Mutating an antibody Fv against a Micrococcus LytR/CpsA/Psr domain

Our target is a LytR/CpsA/Psr regulator C-terminal domain-containing protein from Micrococcus, and the sequence may cover just one domain of it. The site spans strand, loop and a short stretch of helix, offering charged, polar and hydrophobic side chains alongside exposed backbone.

The target sequence: MRGTHVTVYNATRSQGLAASYAQRLTSAGYTSVDAKNWSGYGIQSSTVLYNGSANKAAAEAVGKELGFPVMQTPNLQVNGVAVVVTG

The starting Fv: VH: QVQLQQSGPELVRPGVSVKISCKGSGYTFTKYTMHWVKQSHAESLEWIGVIEPAFNMANYNQKFKDKATMTVDISSSTAYLELARLTSEDSAIYYCARETNEYYNFDYWGQGTLVTVSS VL: DIVMTQTPKFLLVSAGDKVTITCKASQSVGKNITWYQQKPGQSPKLLIYYTSKRYAGVPDRFTGSGYGTDFTFTISTVQAEDLAVYFCQQTRQDPYTFGGGTKVEIK

The two are predicted to dock like this:
């Protein structure tokens, strides 16, 4: 499960927020973690996103690690887990 | 080496549409965010918008909302900009540009695509 | 939209001169200012980001400073190859906006 690719998206304009969450995941044993800016939907609170049943267990593990709700979306078109952080 | 290769120049009549391509190579396409920028003349750069390839999801400068459509094809690592109902005011060089992680700067740019709308 | 007012519009200088370009934002952009160089016939190239961070491979003569609404870009000793149009860009909020550009020519 910690081998899944996780991308953390910064939904704020505060520099470094996604990188700090990526470091938490790396410290928890996730081996493939990226950080970038969120250019997507307006999101009110931090959320873990996934698509497809094969990614659900990994997304739930990330949600538990970070304390965020998990939502399935058909819009995510790559394997792995997306984390959108608002604070 | 990172490269953004754009499609060639377009000479079109008013009222038609044009679709410009931007192929990314030398990096993982879905790891970075793609932007489009219009240059009407040497001292006029305008941000058209941004597309997130992992979600195929775009946000537009309101000025271009009814003019531009951005899409991606992840399988070919290619971003597209479609410009609708062209007028002479749409004549410009159009660039794709890649955003780096968390600093909002554009570290690689395509070579530009000249669009000329003839009357 | 955040308006970026870039001055001067044009500079004619000698090699070795100091070039100073300013951008003033219509509201605070924090440190979210980027400077690009566009040589004739080329696409823009990144020089300075996050106000003062030099992109990899950019010579030391290019520096940036500022905060909030007032930003400065400097070429300490301009060289012939620095002939270009220079642009600032704010990325604090959508839409991202550019300054009007500064054309630097070397006599």

Every structure and every effect on binding here comes from a computer model, and none is measured. Numbering runs sequentially along each chain, not by an antibody scheme. Binder residues carry VH or VL, and all others belong to the target. Each design is built on the incumbent, the best so far, and compared with it.

1. We begin with VH p.Val50Ile + p.Glu99Gln, and predicted binding is weaker. In CDR-H2, VH Ile50 rests against Ser39 just as valine does. In CDR-H3, VH Glu99 hydrogen-bonds to Asn37, but glutamine only grazes it, and VH Glu102 loses its bonds to Asn10 and the Ala18 backbone. The neutral amide may anchor this loop less well, though the mutations are not separated. The starting Fv remains the incumbent.

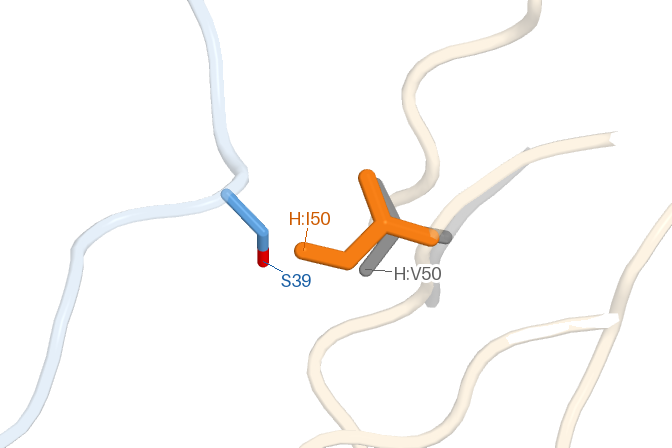
VH p.Val50Ile beside target Ser39, with the old side chain gray, the new one orange and target residues blue, as in all the close-ups. In every panel, a dashed line is a polar contact in that particular model; the discussion ignores those that don't recur across predictions.

2. VH p.Asn56His, in CDR-H2, is predicted to diminish binding sharply. The asparagine only brushes Gln77, yet with histidine the model cannot place the Fv with confidence. So faint a contact does not explain the loss, though the ring might disturb the shape of the loop. We keep asparagine.

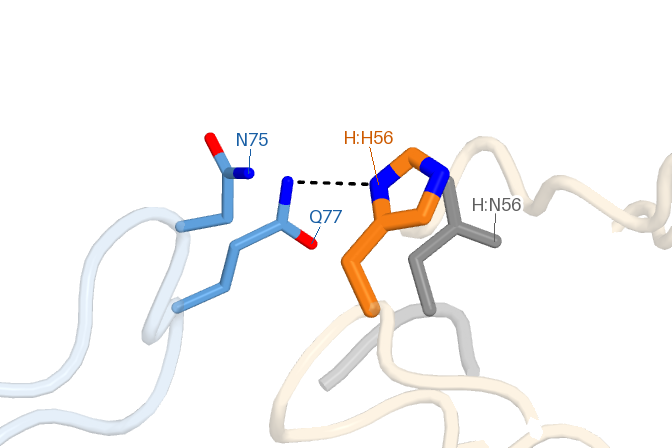
VH p.Asn56His with target Asn75 and Gln77.

3. With VH p.Glu52Val, computed binding goes down a long way. This CDR-H2 glutamate lies against Tyr9 and forms a salt bridge with Lys36, whereas the valine design has no reliable docked arrangement. A branched hydrocarbon cannot pair with a positive charge, so the lysine probably needs an acidic partner here. The incumbent stands.

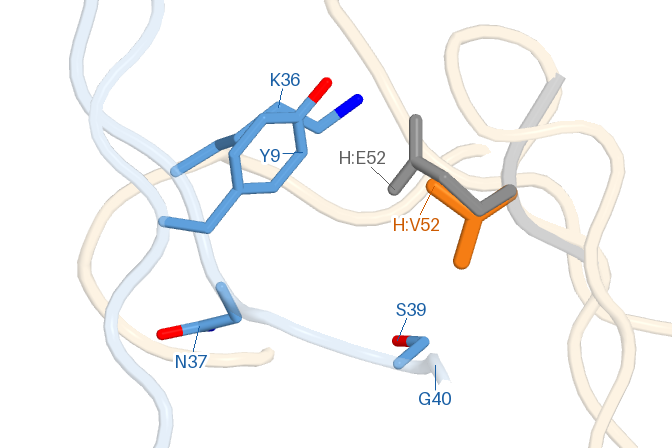
VH p.Glu52Val, laid onto the earlier design's pose, with target Tyr9, Lys36, Asn37, Ser39 and Gly40.

4. The pair VH p.Thr33Ser + p.Tyr104Trp is inferior by the score. In CDR-H1, VH Thr33 hydrogen-bonds to Lys36, while serine merely skims Asn37. In CDR-H3, VH Tyr104 bonds to Asn37 and the Thr12 backbone; tryptophan lies across Arg13, Ser14, Gln15 and Asn37 but makes neither bond. Broader packing apparently fails to repay the lost polar contacts, and neither mutation is kept.

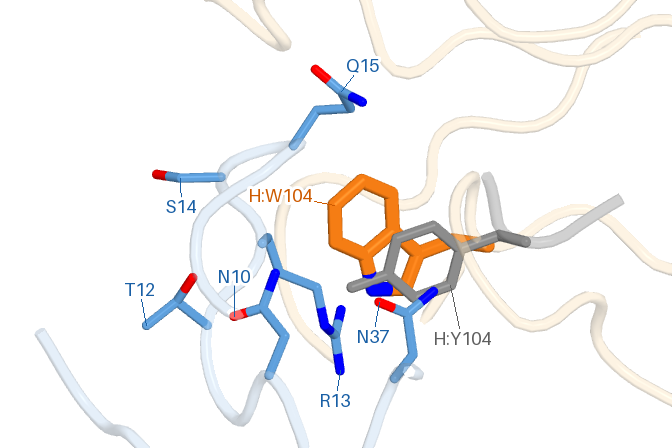
VH p.Tyr104Trp with target Asn10, Thr12, Arg13, Ser14, Gln15 and Asn37.

5. For VH p.Thr33Asn + p.Asn101Gly, predicted binding is stronger. VH Asn33 retains the hydrogen bond to Lys36 and adds one to the Asn37 backbone, which suits an amide able to both donate and accept. VH residue 101, in CDR-H3, hardly meets the target before or after, though glycine may let the loop settle. Nearby, VH Glu52 gains a bond to Tyr9. The credit belongs to the pair, and this design becomes the incumbent.

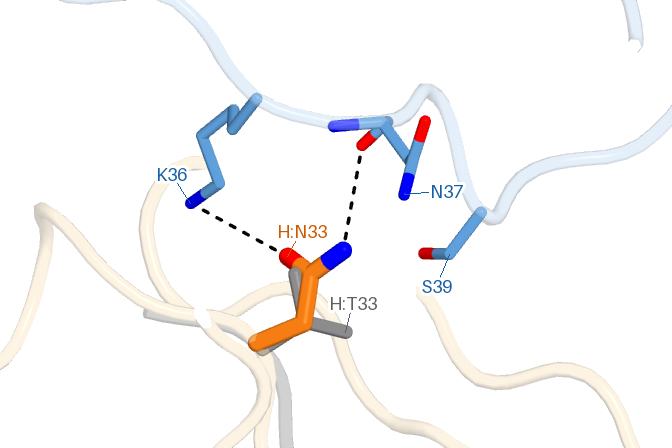
VH p.Thr33Asn with target Lys36, Asn37 and Ser39.

6. VL p.Arg92Gln, in CDR-L3, leaves computed binding about level. Both residues hydrogen-bond to Arg13 through their own backbone. That bond needs no particular side chain, which probably explains why the charge can go. With nothing gained, the incumbent keeps arginine.

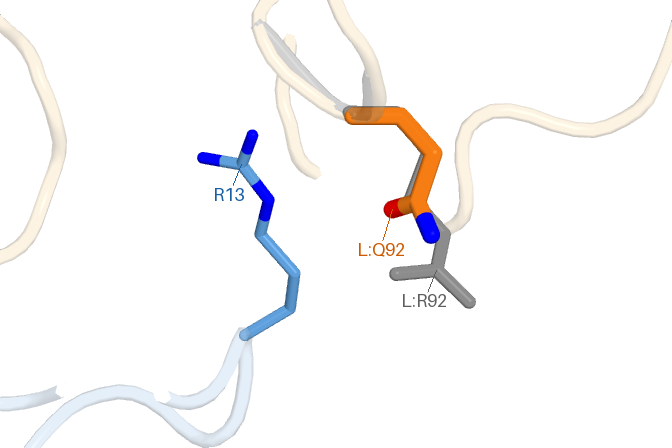
VL p.Arg92Gln with target Arg13.

7. Predicted binding is much weaker with VH p.Ile51Leu + p.Glu102Met. VH residue 51, in CDR-H2, goes from grazing Ser39 to no consistent contact. VH Glu102 has more to lose: it hydrogen-bonds to Asn10 and the backbone of Ala18 and Ala19, and sits against Gly16. Methionine only skims this area. A carboxylate suits the backbone NH groups typically exposed near the start of a helix, so its removal is the likelier cause. Both mutations are dropped.

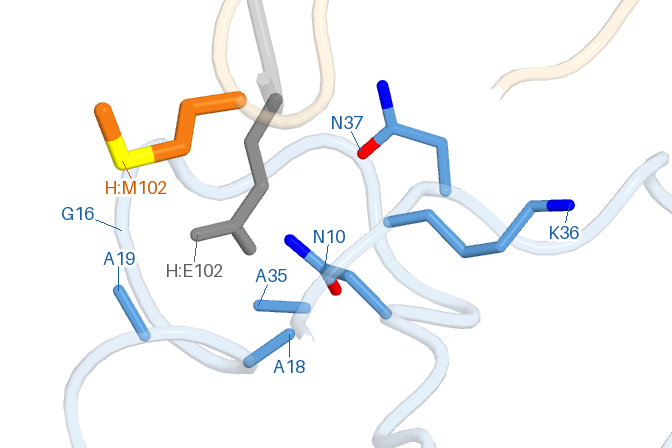
VH p.Glu102Met with target Asn10, Gly16, Ala18, Ala19, Ala35, Lys36 and Asn37.

8. VH p.Tyr103Ser, in CDR-H3, scores about the same as the incumbent. Tyrosine leans on Gln15, and serine hydrogen-bonds to it instead. An amide can accept either kind of partner, and the exchange seems to be an even one. Tyrosine stays.

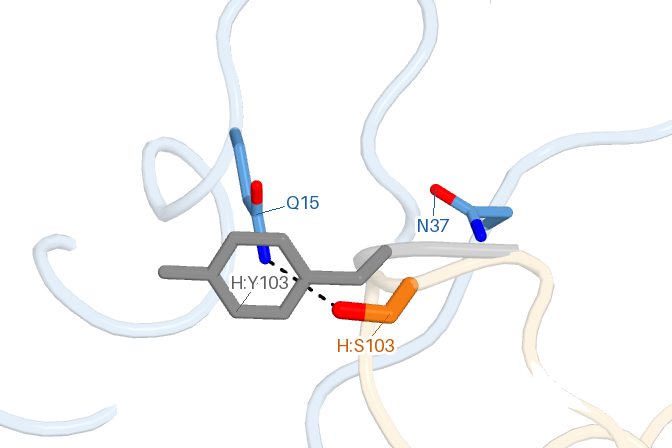
VH p.Tyr103Ser with target Gln15 and Asn37.

9. Computed binding goes down steeply with VH p.Glu99Asp. Glutamate touches and hydrogen-bonds to Asn37, but aspartate, one carbon shorter, holds no steady contact. The VH Gly101 backbone picks up Asn37, while VH Glu102 again loses Asn10. Charge alone is evidently insufficient, and together with the glutamine design this suggests that both reach and a carboxylate matter. We retain glutamate.

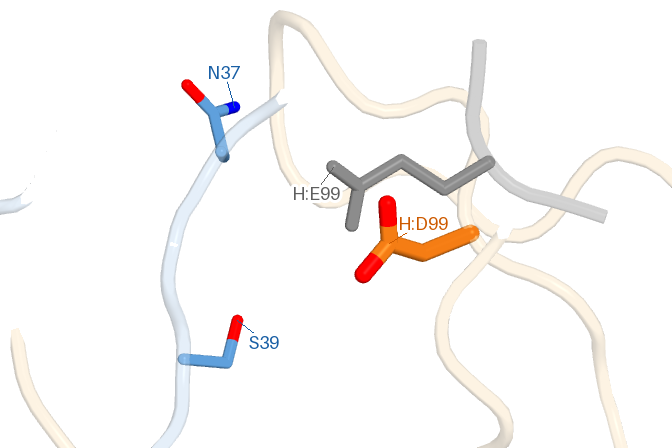
VH p.Glu99Asp with target Asn37 and Ser39.

10. VH p.Glu52Asp is predicted to boost binding. Aspartate preserves the salt bridge to Lys36 but gives up the packing on that lysine and the contacts with Tyr9. In the framework, VH Ile74 now meets Gln77. The contacts do not fully explain the gain; perhaps a shorter, less flexible acid holds the charge pair at lower cost. That would also fit the result with uncharged valine. This design takes over as incumbent.

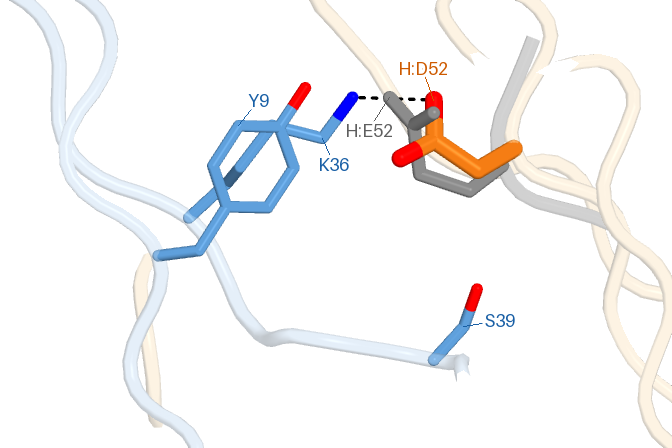
VH p.Glu52Asp with target Tyr9, Lys36 and Ser39.

11. The combination VH p.Lys31Tyr + p.Glu102Met is far inferior by the score. In CDR-H1, VH residue 31 trades its salt bridge with Asp34 for packing and a hydrogen bond on His5. VH Met102 now nestles against Ala18, Ala35, Lys36 and Asn37, and its backbone bonds to Gln15, but the glutamate's hydrogen bonds are gone. Both methionine designs fare badly, which points to VH residue 102, although the lost salt bridge may contribute. The incumbent is unchanged.

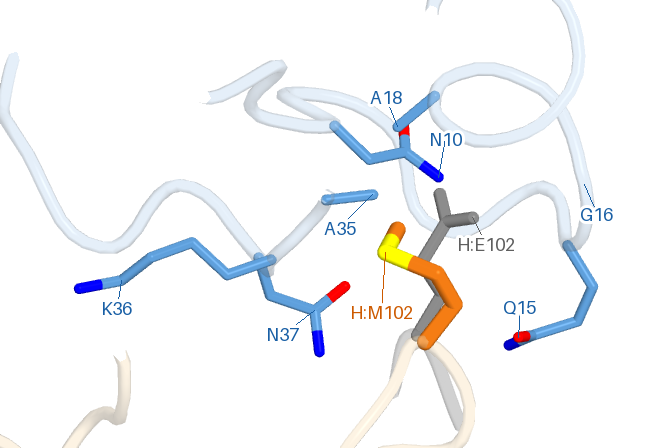
VH p.Glu102Met with target Asn10, Gln15, Gly16, Ala18, Ala35, Lys36 and Asn37.

12. VH p.Pro53Gly + p.Tyr104Ser is predicted to diminish binding. VH residue 53, in CDR-H2, only brushes Gln77 either way. VH Tyr104, which in this incumbent simply lies against Asn37, gives way to a serine that hydrogen-bonds to it. Glycine may loosen a loop that proline stiffens, or the ring's packing may be missed; we cannot tell which. Neither goes forward.

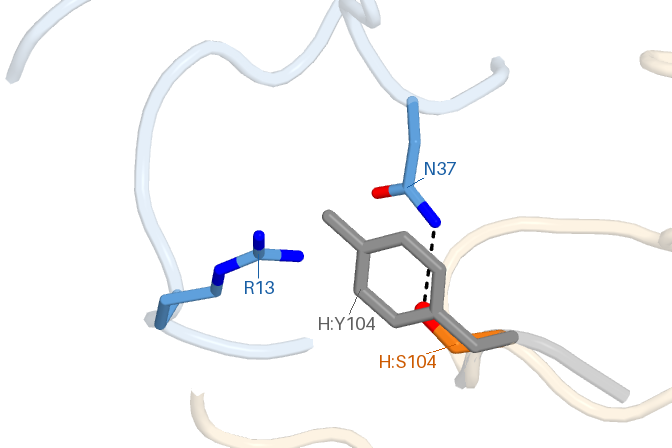
VH p.Tyr104Ser with target Arg13 and Asn37.

13. With VH p.Phe55Leu, in CDR-H2, predicted binding is weaker. Phenylalanine fills a largely hydrophobic pocket formed by Tyr9, Trp38, Leu49, Asn75, Leu76 and Ala82. Leucine still reaches Tyr9, Trp38 and Leu76 but misses the rest. The smaller side chain probably underfills the pocket, and new hydrogen bonds from neighboring residues do not compensate. Phenylalanine stays.

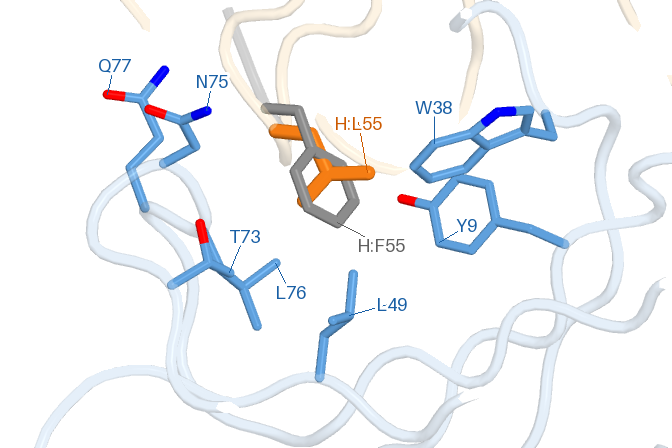
VH p.Phe55Leu with target Tyr9, Trp38, Leu49, Thr73, Asn75, Leu76 and Gln77.

14. VH p.Met57Tyr + p.Asn59Leu, both in CDR-H2, makes little difference to computed binding. VH Met57 rests on Trp38 and Gly40, and tyrosine shifts that contact to Gly40 and Tyr41. VH residue 59 scarcely reaches Ser39 as asparagine or leucine. One packing surface seems to replace another, and the incumbent holds.

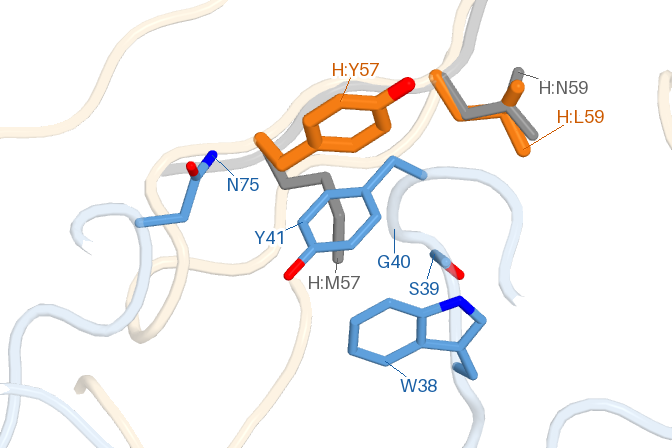
VH p.Met57Tyr + p.Asn59Leu with target Trp38, Ser39, Gly40, Tyr41 and Asn75.

15. Predicted binding is essentially unchanged by VH p.Asn59Arg. Where asparagine only grazes Ser39, arginine bonds to its backbone and lies along Ser39 and Tyr41. The cost of ordering a long, well-hydrated side chain may cancel these additions. The mutation is not adopted.

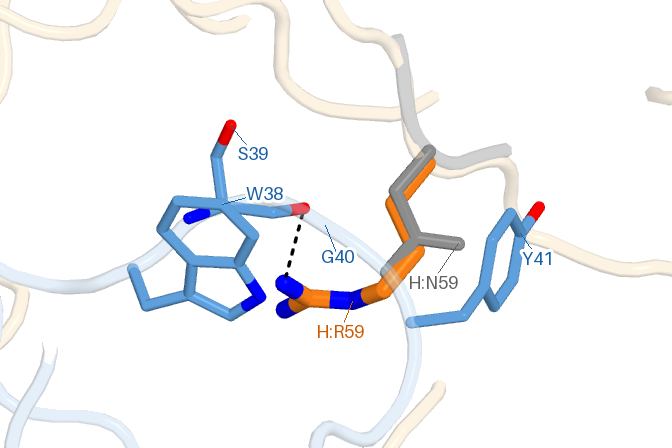
VH p.Asn59Arg with target Trp38, Ser39, Gly40 and Tyr41.

The best overall is design 10, carrying VH p.Thr33Asn + p.Glu52Asp + p.Asn101Gly. Its predicted binding is much stronger than that of the starting Fv, and its interface is modelled with confidence.

Its sequence: VH: QVQLQQSGPELVRPGVSVKISCKGSGYTFTKYNMHWVKQSHAESLEWIGVIDPAFNMANYNQKFKDKATMTVDISSSTAYLELARLTSEDSAIYYCARETGEYYNFDYWGQGTLVTVSS VL: DIVMTQTPKFLLVSAGDKVTITCKASQSVGKNITWYQQKPGQSPKLLIYYTSKRYAGVPDRFTGSGYGTDFTFTISTVQAEDLAVYFCQQTRQDPYTFGGGTKVEIK

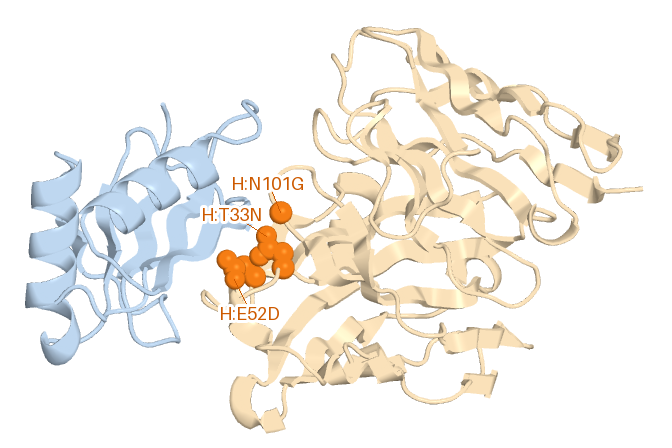
The whole final complex, with the target pale blue, the binder pale orange and side chains that differ from the start as orange spheres.

So what does this target want? Around Lys36 and Asn37, the predictions favor well-placed polar groups. VH residue 52 should be an acid, preferably aspartate, while VH residue 99 does best with the longer glutamate. VH Asn33 bonds to both target residues and is favored together with VH Gly101.

On either side, the predictions favor the aromatic VH Phe55 in the pocket by Tyr9 and Trp38, and VH Glu102 against Asn10 and the backbone of Ala18 and Ala19. The case for VH Glu102 rests on paired mutations, as does the weaker case for VH Lys31, VH Pro53 and VH Tyr104. VH residues 57, 59 and 103 and VL residue 92 appear tolerant of the substitutions tried.

The predictions argue against replacing the interface acids with hydrophobic side chains, shortening VH Glu99, shrinking VH Phe55 or putting histidine at VH residue 56. Additional contacts alone do not promise stronger computed binding; what seems to count is the right chemical group at the right distance.